# Reading a minibinder's interface with a VgrG3-like spike protein

The target is a type VI secretion system spike protein from Pseudomonadota that contains a VgrG3-like C-terminal domain.

Target sequence: MEKIASEHKEDFAHEQYLFIKKTHYEVQLGFLDKKGINIKHKRAAIHDMIWSTSVQYGLYTDIIIKVTKEFSFENATDAQIITAVQDYKYAHVETKFASSPTLWSGLKDRVVSEKSKLLGLAQYNYEVY

Starting minibinder sequence: MESLEELVEKMKSGEMGLYTSMLLDYIRSLAESGSEENLEEARRIFREFAKEFKEVLEEIEKQ

In silico complex, binder last:
């Protein structure tokens, strides 16, 4: 019973992962591609950022597109891109979630926490490059 | 009360992304509670949500 329940739990977690990948991450990748944003050569930290952004801010969010208009995406490091995107999220939480003001503080805290984690991941992936 | 059109509009907003994230966090918490009954309920809730979500996404992509 314990072994079977554990196997069902792992299968279910994988089912949820595949759902989010297909319905949010891959949708956002296609949207970025249609807008000329080439992320093919970017490493895990950028892909994790896109994943989180598509889930939290919507599968068709334009945040990454808007941020990349402010500087040369091709010449920016992963850390510069992450910083710009996370700072944009922080500055626009109240606009993006206008109907949910009681959640703004928590959403801002999440943006800051994720920024730190993503920058850490970018340092590792940059060295493996 | 919510029509398909209302769901389509919600799916294009950050607020639907927030709702989705919170619902998935709840489902995950329920699945990890250690109860087989809670795991089965988590599966039921997730699969119903996923089915409805995919139907709305298909409708958006037709437009």
């Amino acid at each position: 019973m314990e072994k079977i329940a554990s196997e069902h739990k792992e299968d279910f977690a994988h089912e949820q992962y595949l759902f989010i990948k297909k319905t949010h991450y891959e949708v956002q990748l296609g949207f970025l591609d249609k807008k000329g944003i080439n992320i093919k050569h970017k490493r895990a930290a950028i892909h994790d950022m896109i994943w989180s952004t598509s889930v939290q801010y919507g599968l068709y969010t334009d945040i990454i597109i808007k941020v990349t208009k402010e500087f040369s995406f091709e010449n920016a490091t992963d850390a510069q891109i992450i910083t710009a995107v996370q700072d944009y999220k922080y500055a626009h939480v109240e606009t993006k979630f206008a109907s949910s003001p009681t959640l703004w503080s928590g959403l801002k805290d999440r943006v800051v926490s994720e920024k730190s984690k993503l920058l850490g991941l970018a340092q590792y992936n940059y060295e493996v490059y | 009360m919510e029509s398909l059109e209302e769901l389509v509009e919600k799916m294009k907003s950050g607020e639907m992304g927030l709702y989705t994230s919170m619902l998935l966090d709840y489902i995950r918490s329920l699945a990890e509670s250690g109860s087989e009954e809670n795991l089965e309920e988590a599966r039921r809730i997730f699969r119903e949500f996923a089915k409805e979500f995919k139907e709305v996404l298909e409708e958006i992509e037709k437009q």

Every structure and binding effect described here is a computational prediction, not a measurement.

## The first loop and the helices beyond it

The first design carries G14H, in the binder's first loop, where glycine grazes target Q56, Y57, G58 and F97. With this mutation, the complex is predicted to form less readily than with the reference, meaning the best design so far (here, the starting sequence). The variant has no reliable placement on the target, perhaps because a histidine ring needs room that this close approach lacks.

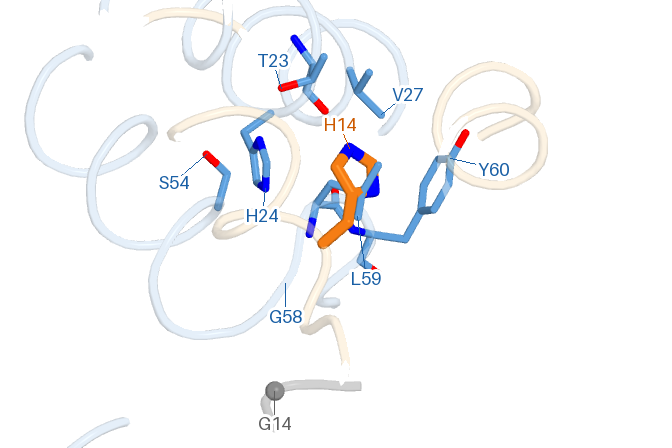
G14H laid onto the earlier pose near target G58, L59 and Y60, with the old side chain gray, the new one orange and target residues blue. In every panel, a dashed line is a polar contact in that particular model; the text counts only contacts that most of the models share.

Y19E changes a helix 2 tyrosine that has no lasting contact with the target. Predicted affinity goes up, and this design becomes the reference. The glutamate makes no lasting contact either, so the contacts do not explain the gain.

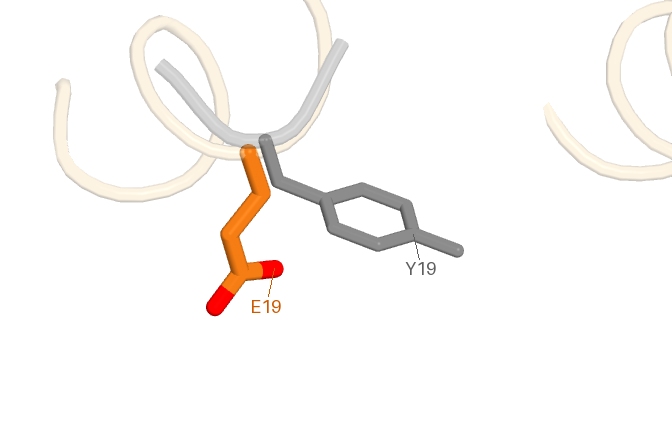
Y19E, with no target residue close enough to draw.

R43K and I60A both lie in helix 3. Binder R43 rests against target F12 and hydrogen-bonds to the backbone of target H8, while binder I60 meets target Y60. As a result of the pair, modelled affinity is gained, and both are carried forward. The lysine keeps the F12 contact without the hydrogen bond, the alanine has no steady partner, and binder L57 loses target V27. These losses offer no clear reason for the improvement.

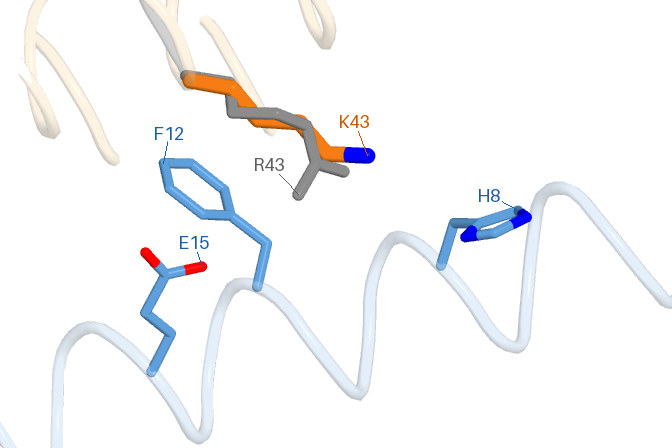
R43K beside target H8, F12 and E15.

The next design combines E15V and F53V. Binder E15, in helix 2, touches target F97 and hydrogen-bonds to target S99; binder F53, in helix 3, lies against target F19, T23 and H24. Relative to the reference, computed binding deteriorates sharply, and neither mutation is kept. No dependable pose emerges. Valine offers neither side-chain hydrogen bonds nor a broad aromatic face, and either loss could be responsible.

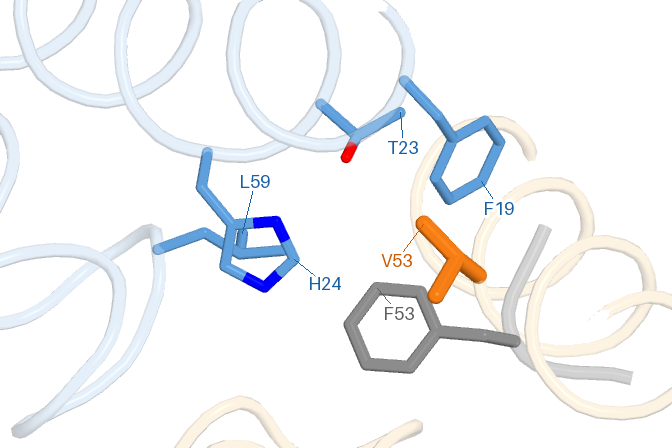
F53V with target F19, T23, H24 and L59.

A50G removes a helix 3 methyl group that sits against target F19. The predicted effect on binding is strongly unfavorable, so alanine stays. Glycine only brushes the ring. It probably leaves a gap there, and its flexible backbone may also weaken the helix.

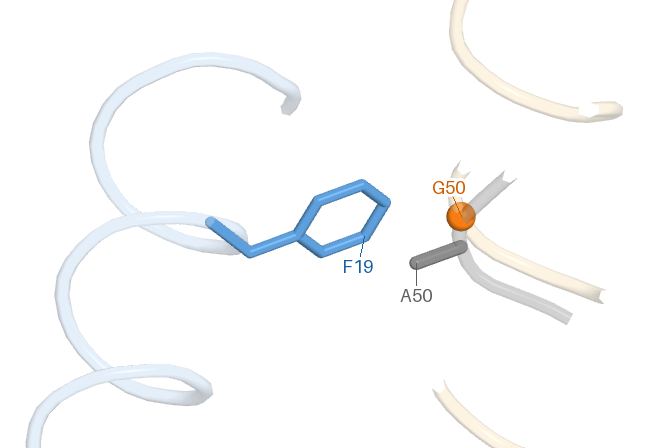
A50G opposite target F19.

I27Y and F46V alter two residues that share target F12: binder I27 in helix 2, and binder F46 in helix 3, which also spans target E15, Q16 and F19. The variant is expected to bind less avidly than the reference and is set aside. The binder adopts a different pose, with the tyrosine against target H24, G58 and L59, hydrogen-bonding to H24 and the L59 backbone. The valine has no steady contact, and the new bonds apparently fail to make up for the original packing.

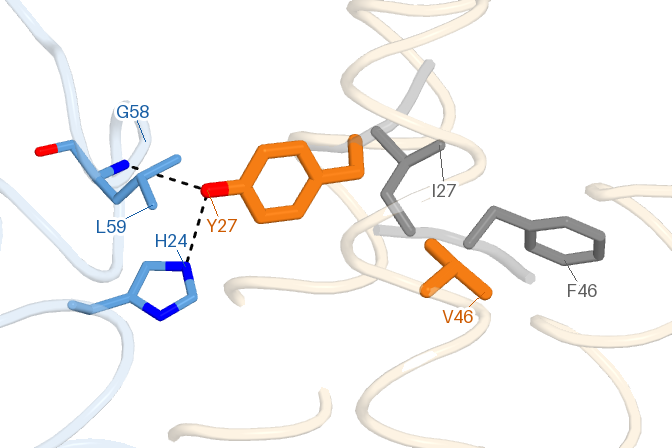
I27Y and F46V, with the old binder laid onto the new pose near target H24, G58 and L59.

## Around target Y57 to Y60, and across to F12 and F19

K12I replaces a helix 1 lysine that leans on target Y60, while G14V replaces the loop glycine, now skimming target Q56, Y57, K96 and F97. With both, the complex is predicted to form far less readily, and the reference stands. No trustworthy pose is found. Together with G14H, this suggests the loop needs glycine's small size or flexibility, though K12I may contribute.

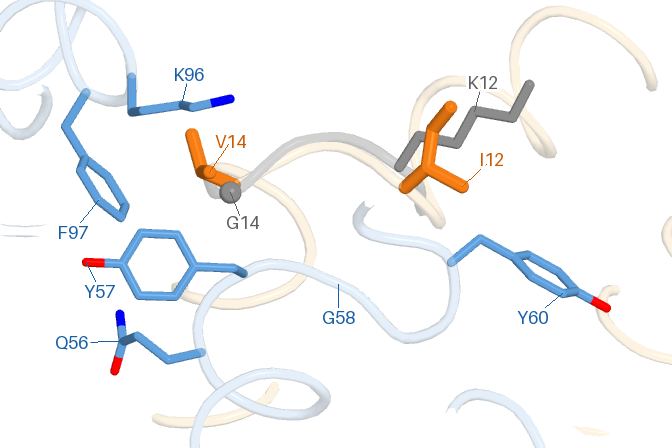
G14V and K12I near target Q56, Y57, Y60 and F97.

E36F and A50Q sit in helix 3, where binder E36 has no regular target partner and binder A50 meets target F19. Predicted affinity drops steeply, and the pair is discarded. The phenylalanine grazes target H8 and the glutamine still contacts F19; binder L39 gains H8, while binder L57 loses target T23. A longer side chain at position 50 may push the helix outward, but its effect is not isolated.

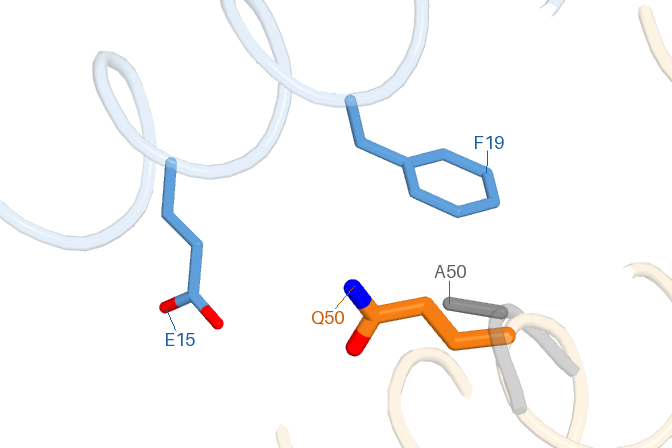
A50Q beside target E15 and F19.

M11L changes a helix 1 methionine resting on target L59, and G17A changes a helix 2 glycine lightly touching target V55, Q56 and G58. The result is a computed gain in affinity, and both join the reference. The leucine retains L59, the alanine settles against target Y57, and binder L39 gains target K9 and F12. The added methyl may fill a small space and steady helix 2, although the leucine could also help.

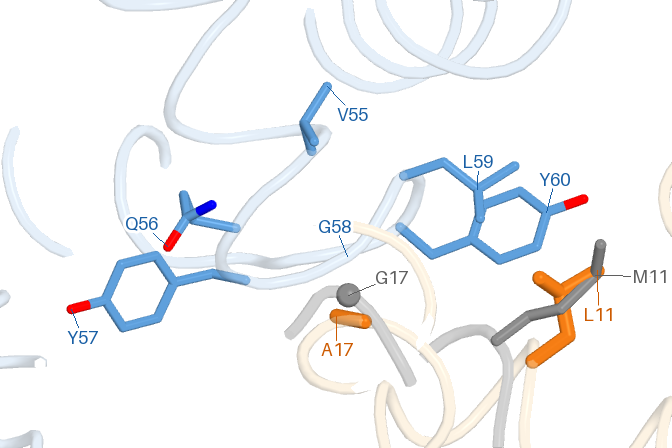
G17A and M11L among target V55, Q56, Y57, G58 and L59.

R28Q removes a positive charge from helix 2, where the arginine only just reaches target Q16. The prediction for binding is neutral, so the reference keeps arginine. Glutamine makes the same marginal contact, suggesting that this charge matters little.

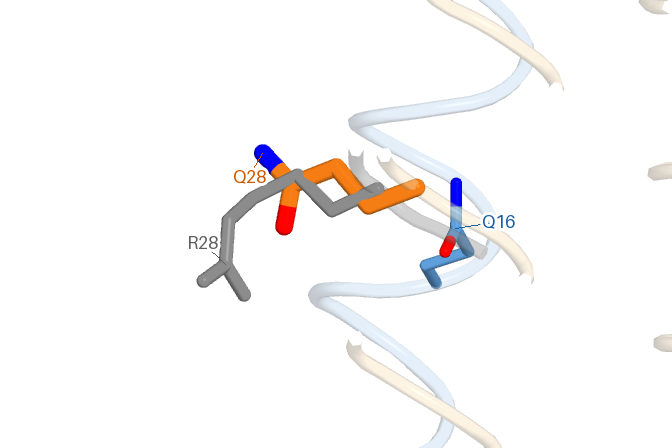
R28Q near target Q16.

G34A alters a glycine in the second loop that brushes target K9, and K43H replaces the helix 3 lysine lying against target F12. The variant is predicted to bind much less avidly than the reference and is dropped. The alanine still brushes K9 and the histidine contacts target H8 and F12, but binder L39 loses F12. The ring may disturb neighboring packing, or alanine may strain the turn.

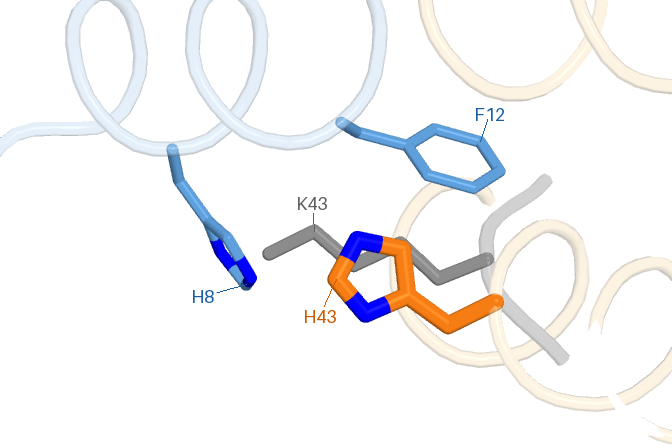
K43H with target H8 and F12.

## Helices 2 and 3 along the target's helical face

D25L changes a helix 2 aspartate that forms a salt bridge with target R110, and L57Y enlarges a helix 3 leucine touching target T23. With these mutations the complex is expected to form less readily, and neither is retained. The tyrosine reaches target V27 and L59, and binder E61 hydrogen-bonds to target Y60. However, the salt bridge disappears and binder L39 loses target F12, losses that plausibly outweigh the additions.

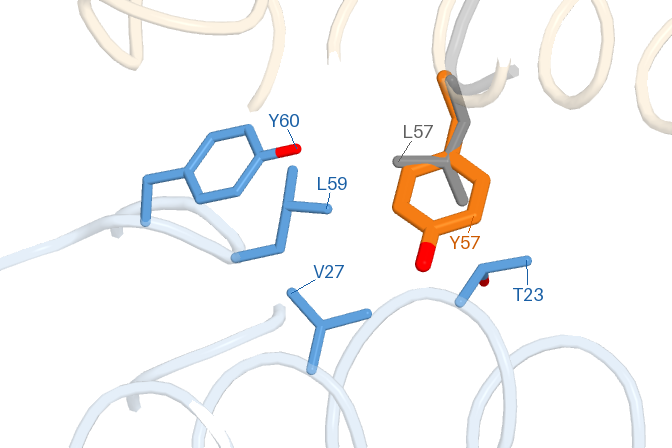
L57Y among target T23, V27, L59 and Y60.

T20P replaces a helix 2 threonine grazing target H24, while L39F replaces a helix 3 leucine set against target K9 and F12. Predicted affinity falls a long way, leaving the reference in place. The binder cannot be positioned with confidence. Proline lacks the backbone NH that helical hydrogen bonding needs, and phenylalanine may crowd the target, so either is a plausible cause.

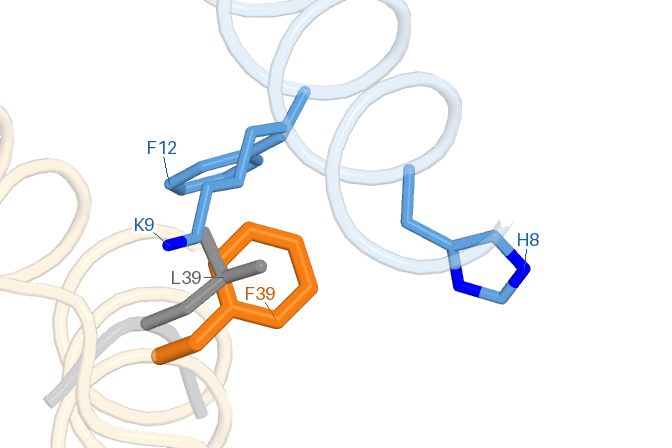
L39F beside target H8, K9 and F12.

T20N changes the same threonine near target H24, paired with K54L in helix 3, where lysine contacts target F19. Against the reference, modelled binding improves, and both mutations are adopted. The asparagine has no persistent contact, while the leucine stays on F19. Leucine could suit the aromatic ring, but removing the positive charge or changing position 20 might equally account for the gain.

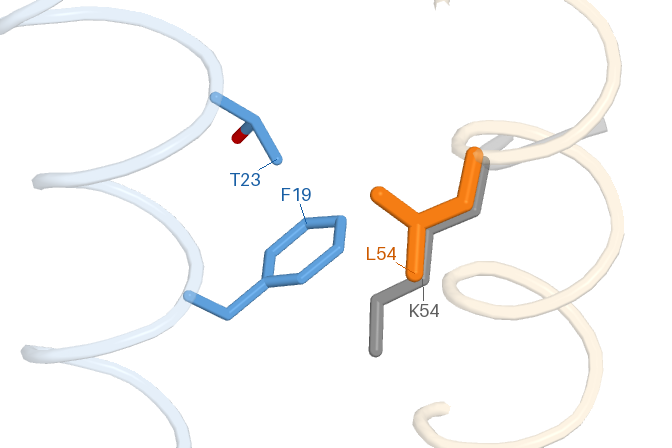
K54L next to target F19 and T23.

A42L and F46L lie a turn apart in helix 3. Binder A42 meets target F12, and binder F46 covers target F12, E15, Q16 and F19. The computed verdict on binding is strongly unfavorable, and both original residues remain. No convincing pose results. Enlarging the alanine may crowd F12, while removing the phenylalanine ring may sacrifice a broad contact surface.

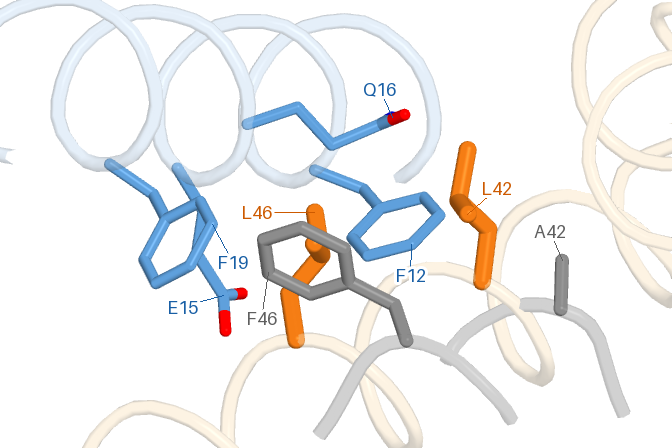
F46L and A42L laid onto the earlier pose, with target F12, E15, Q16 and F19.

Also in helix 3, K43A shortens the lysine on target F12, and L57F enlarges the leucine on target T23. The variant is predicted to bind about as well as the reference, which is retained. The alanine still touches F12, and the phenylalanine spans target T23, V27 and L59. Binder M22 gains target L103, while binder L24 loses target I20. The two effects may be small or may cancel.

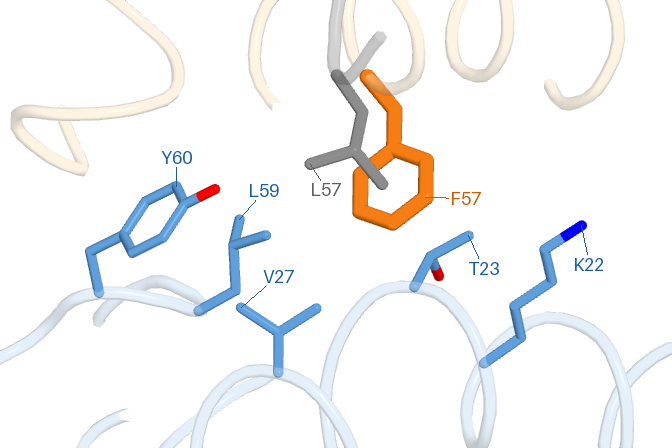
L57F among target T23, V27, L59 and Y60.

L54E puts a negative charge in place of the helix 3 leucine beside target F19. Predicted affinity stays about the same, and the reference keeps leucine. The glutamate still contacts F19, though binder L39 loses target H8. Position 54 therefore seems not to require a hydrophobic residue, which points to lysine removal or T20N as the source of the earlier gain.

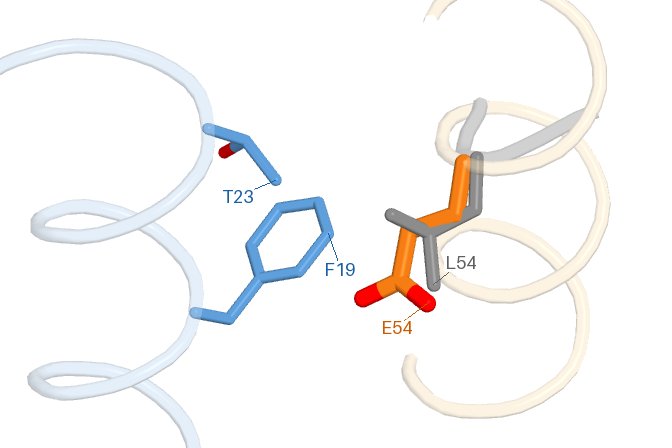
L54E near target F19 and T23.

E55A and E61Q remove two negative charges from helix 3. Binder E55 has no steady target contact, and binder E61 skims target V27 and Y60. As a result of the pair, predicted affinity is lost, and neither is kept. The contacts are unchanged and do not explain the decline.

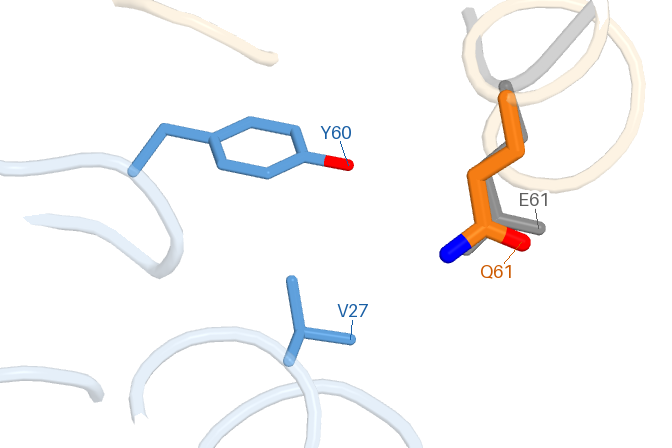
E61Q beside target V27 and Y60.

## The interface as a whole

The best design carries M11L, G17A, Y19E, T20N, R43K, K54L and I60A. It is predicted to bind far better than the start, with a confidently modelled interface.

Final sequence: MESLEELVEKLKSGEMALENSMLLDYIRSLAESGSEENLEEAKRIFREFAKEFLEVLEEAEKQ

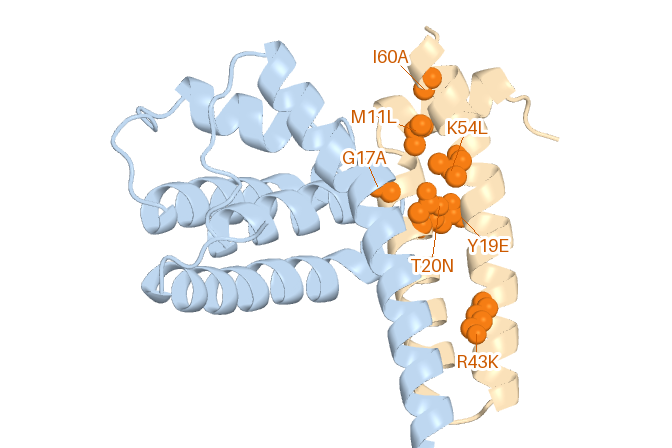
The final complex, with the target pale blue, the binder pale orange and side chains that differ from the start as orange spheres.

The predictions favor a largely hydrophobic binder face covering target F12 and F19. Binder I27, A31, L39, A42 and K43 surround the first ring, F49, A50, F53 and L54 meet the second, and F46 bridges both. Alanine at position 50 has direct support. Alanine at 42 and aromatic rings at 46 and 53 also appear preferred, though that evidence comes from paired mutations. Binder positions 28 and 54 accept some change.

Around this face, the favored design sets binder L11, K12 and A17 against target L59, Y60 and Y57, respectively. Binder L18 supplies a hydrophobic contact with target F97, L103 and L107, while binder D25 and R47 form salt bridges with target R110 and E15.

The predictions argue against replacing the binder's glycine at 14 or shrinking its central aromatic residues. More tentatively, they disfavor enlarging its interface alanines, putting proline in helix 2, or giving up the negative charge at 25.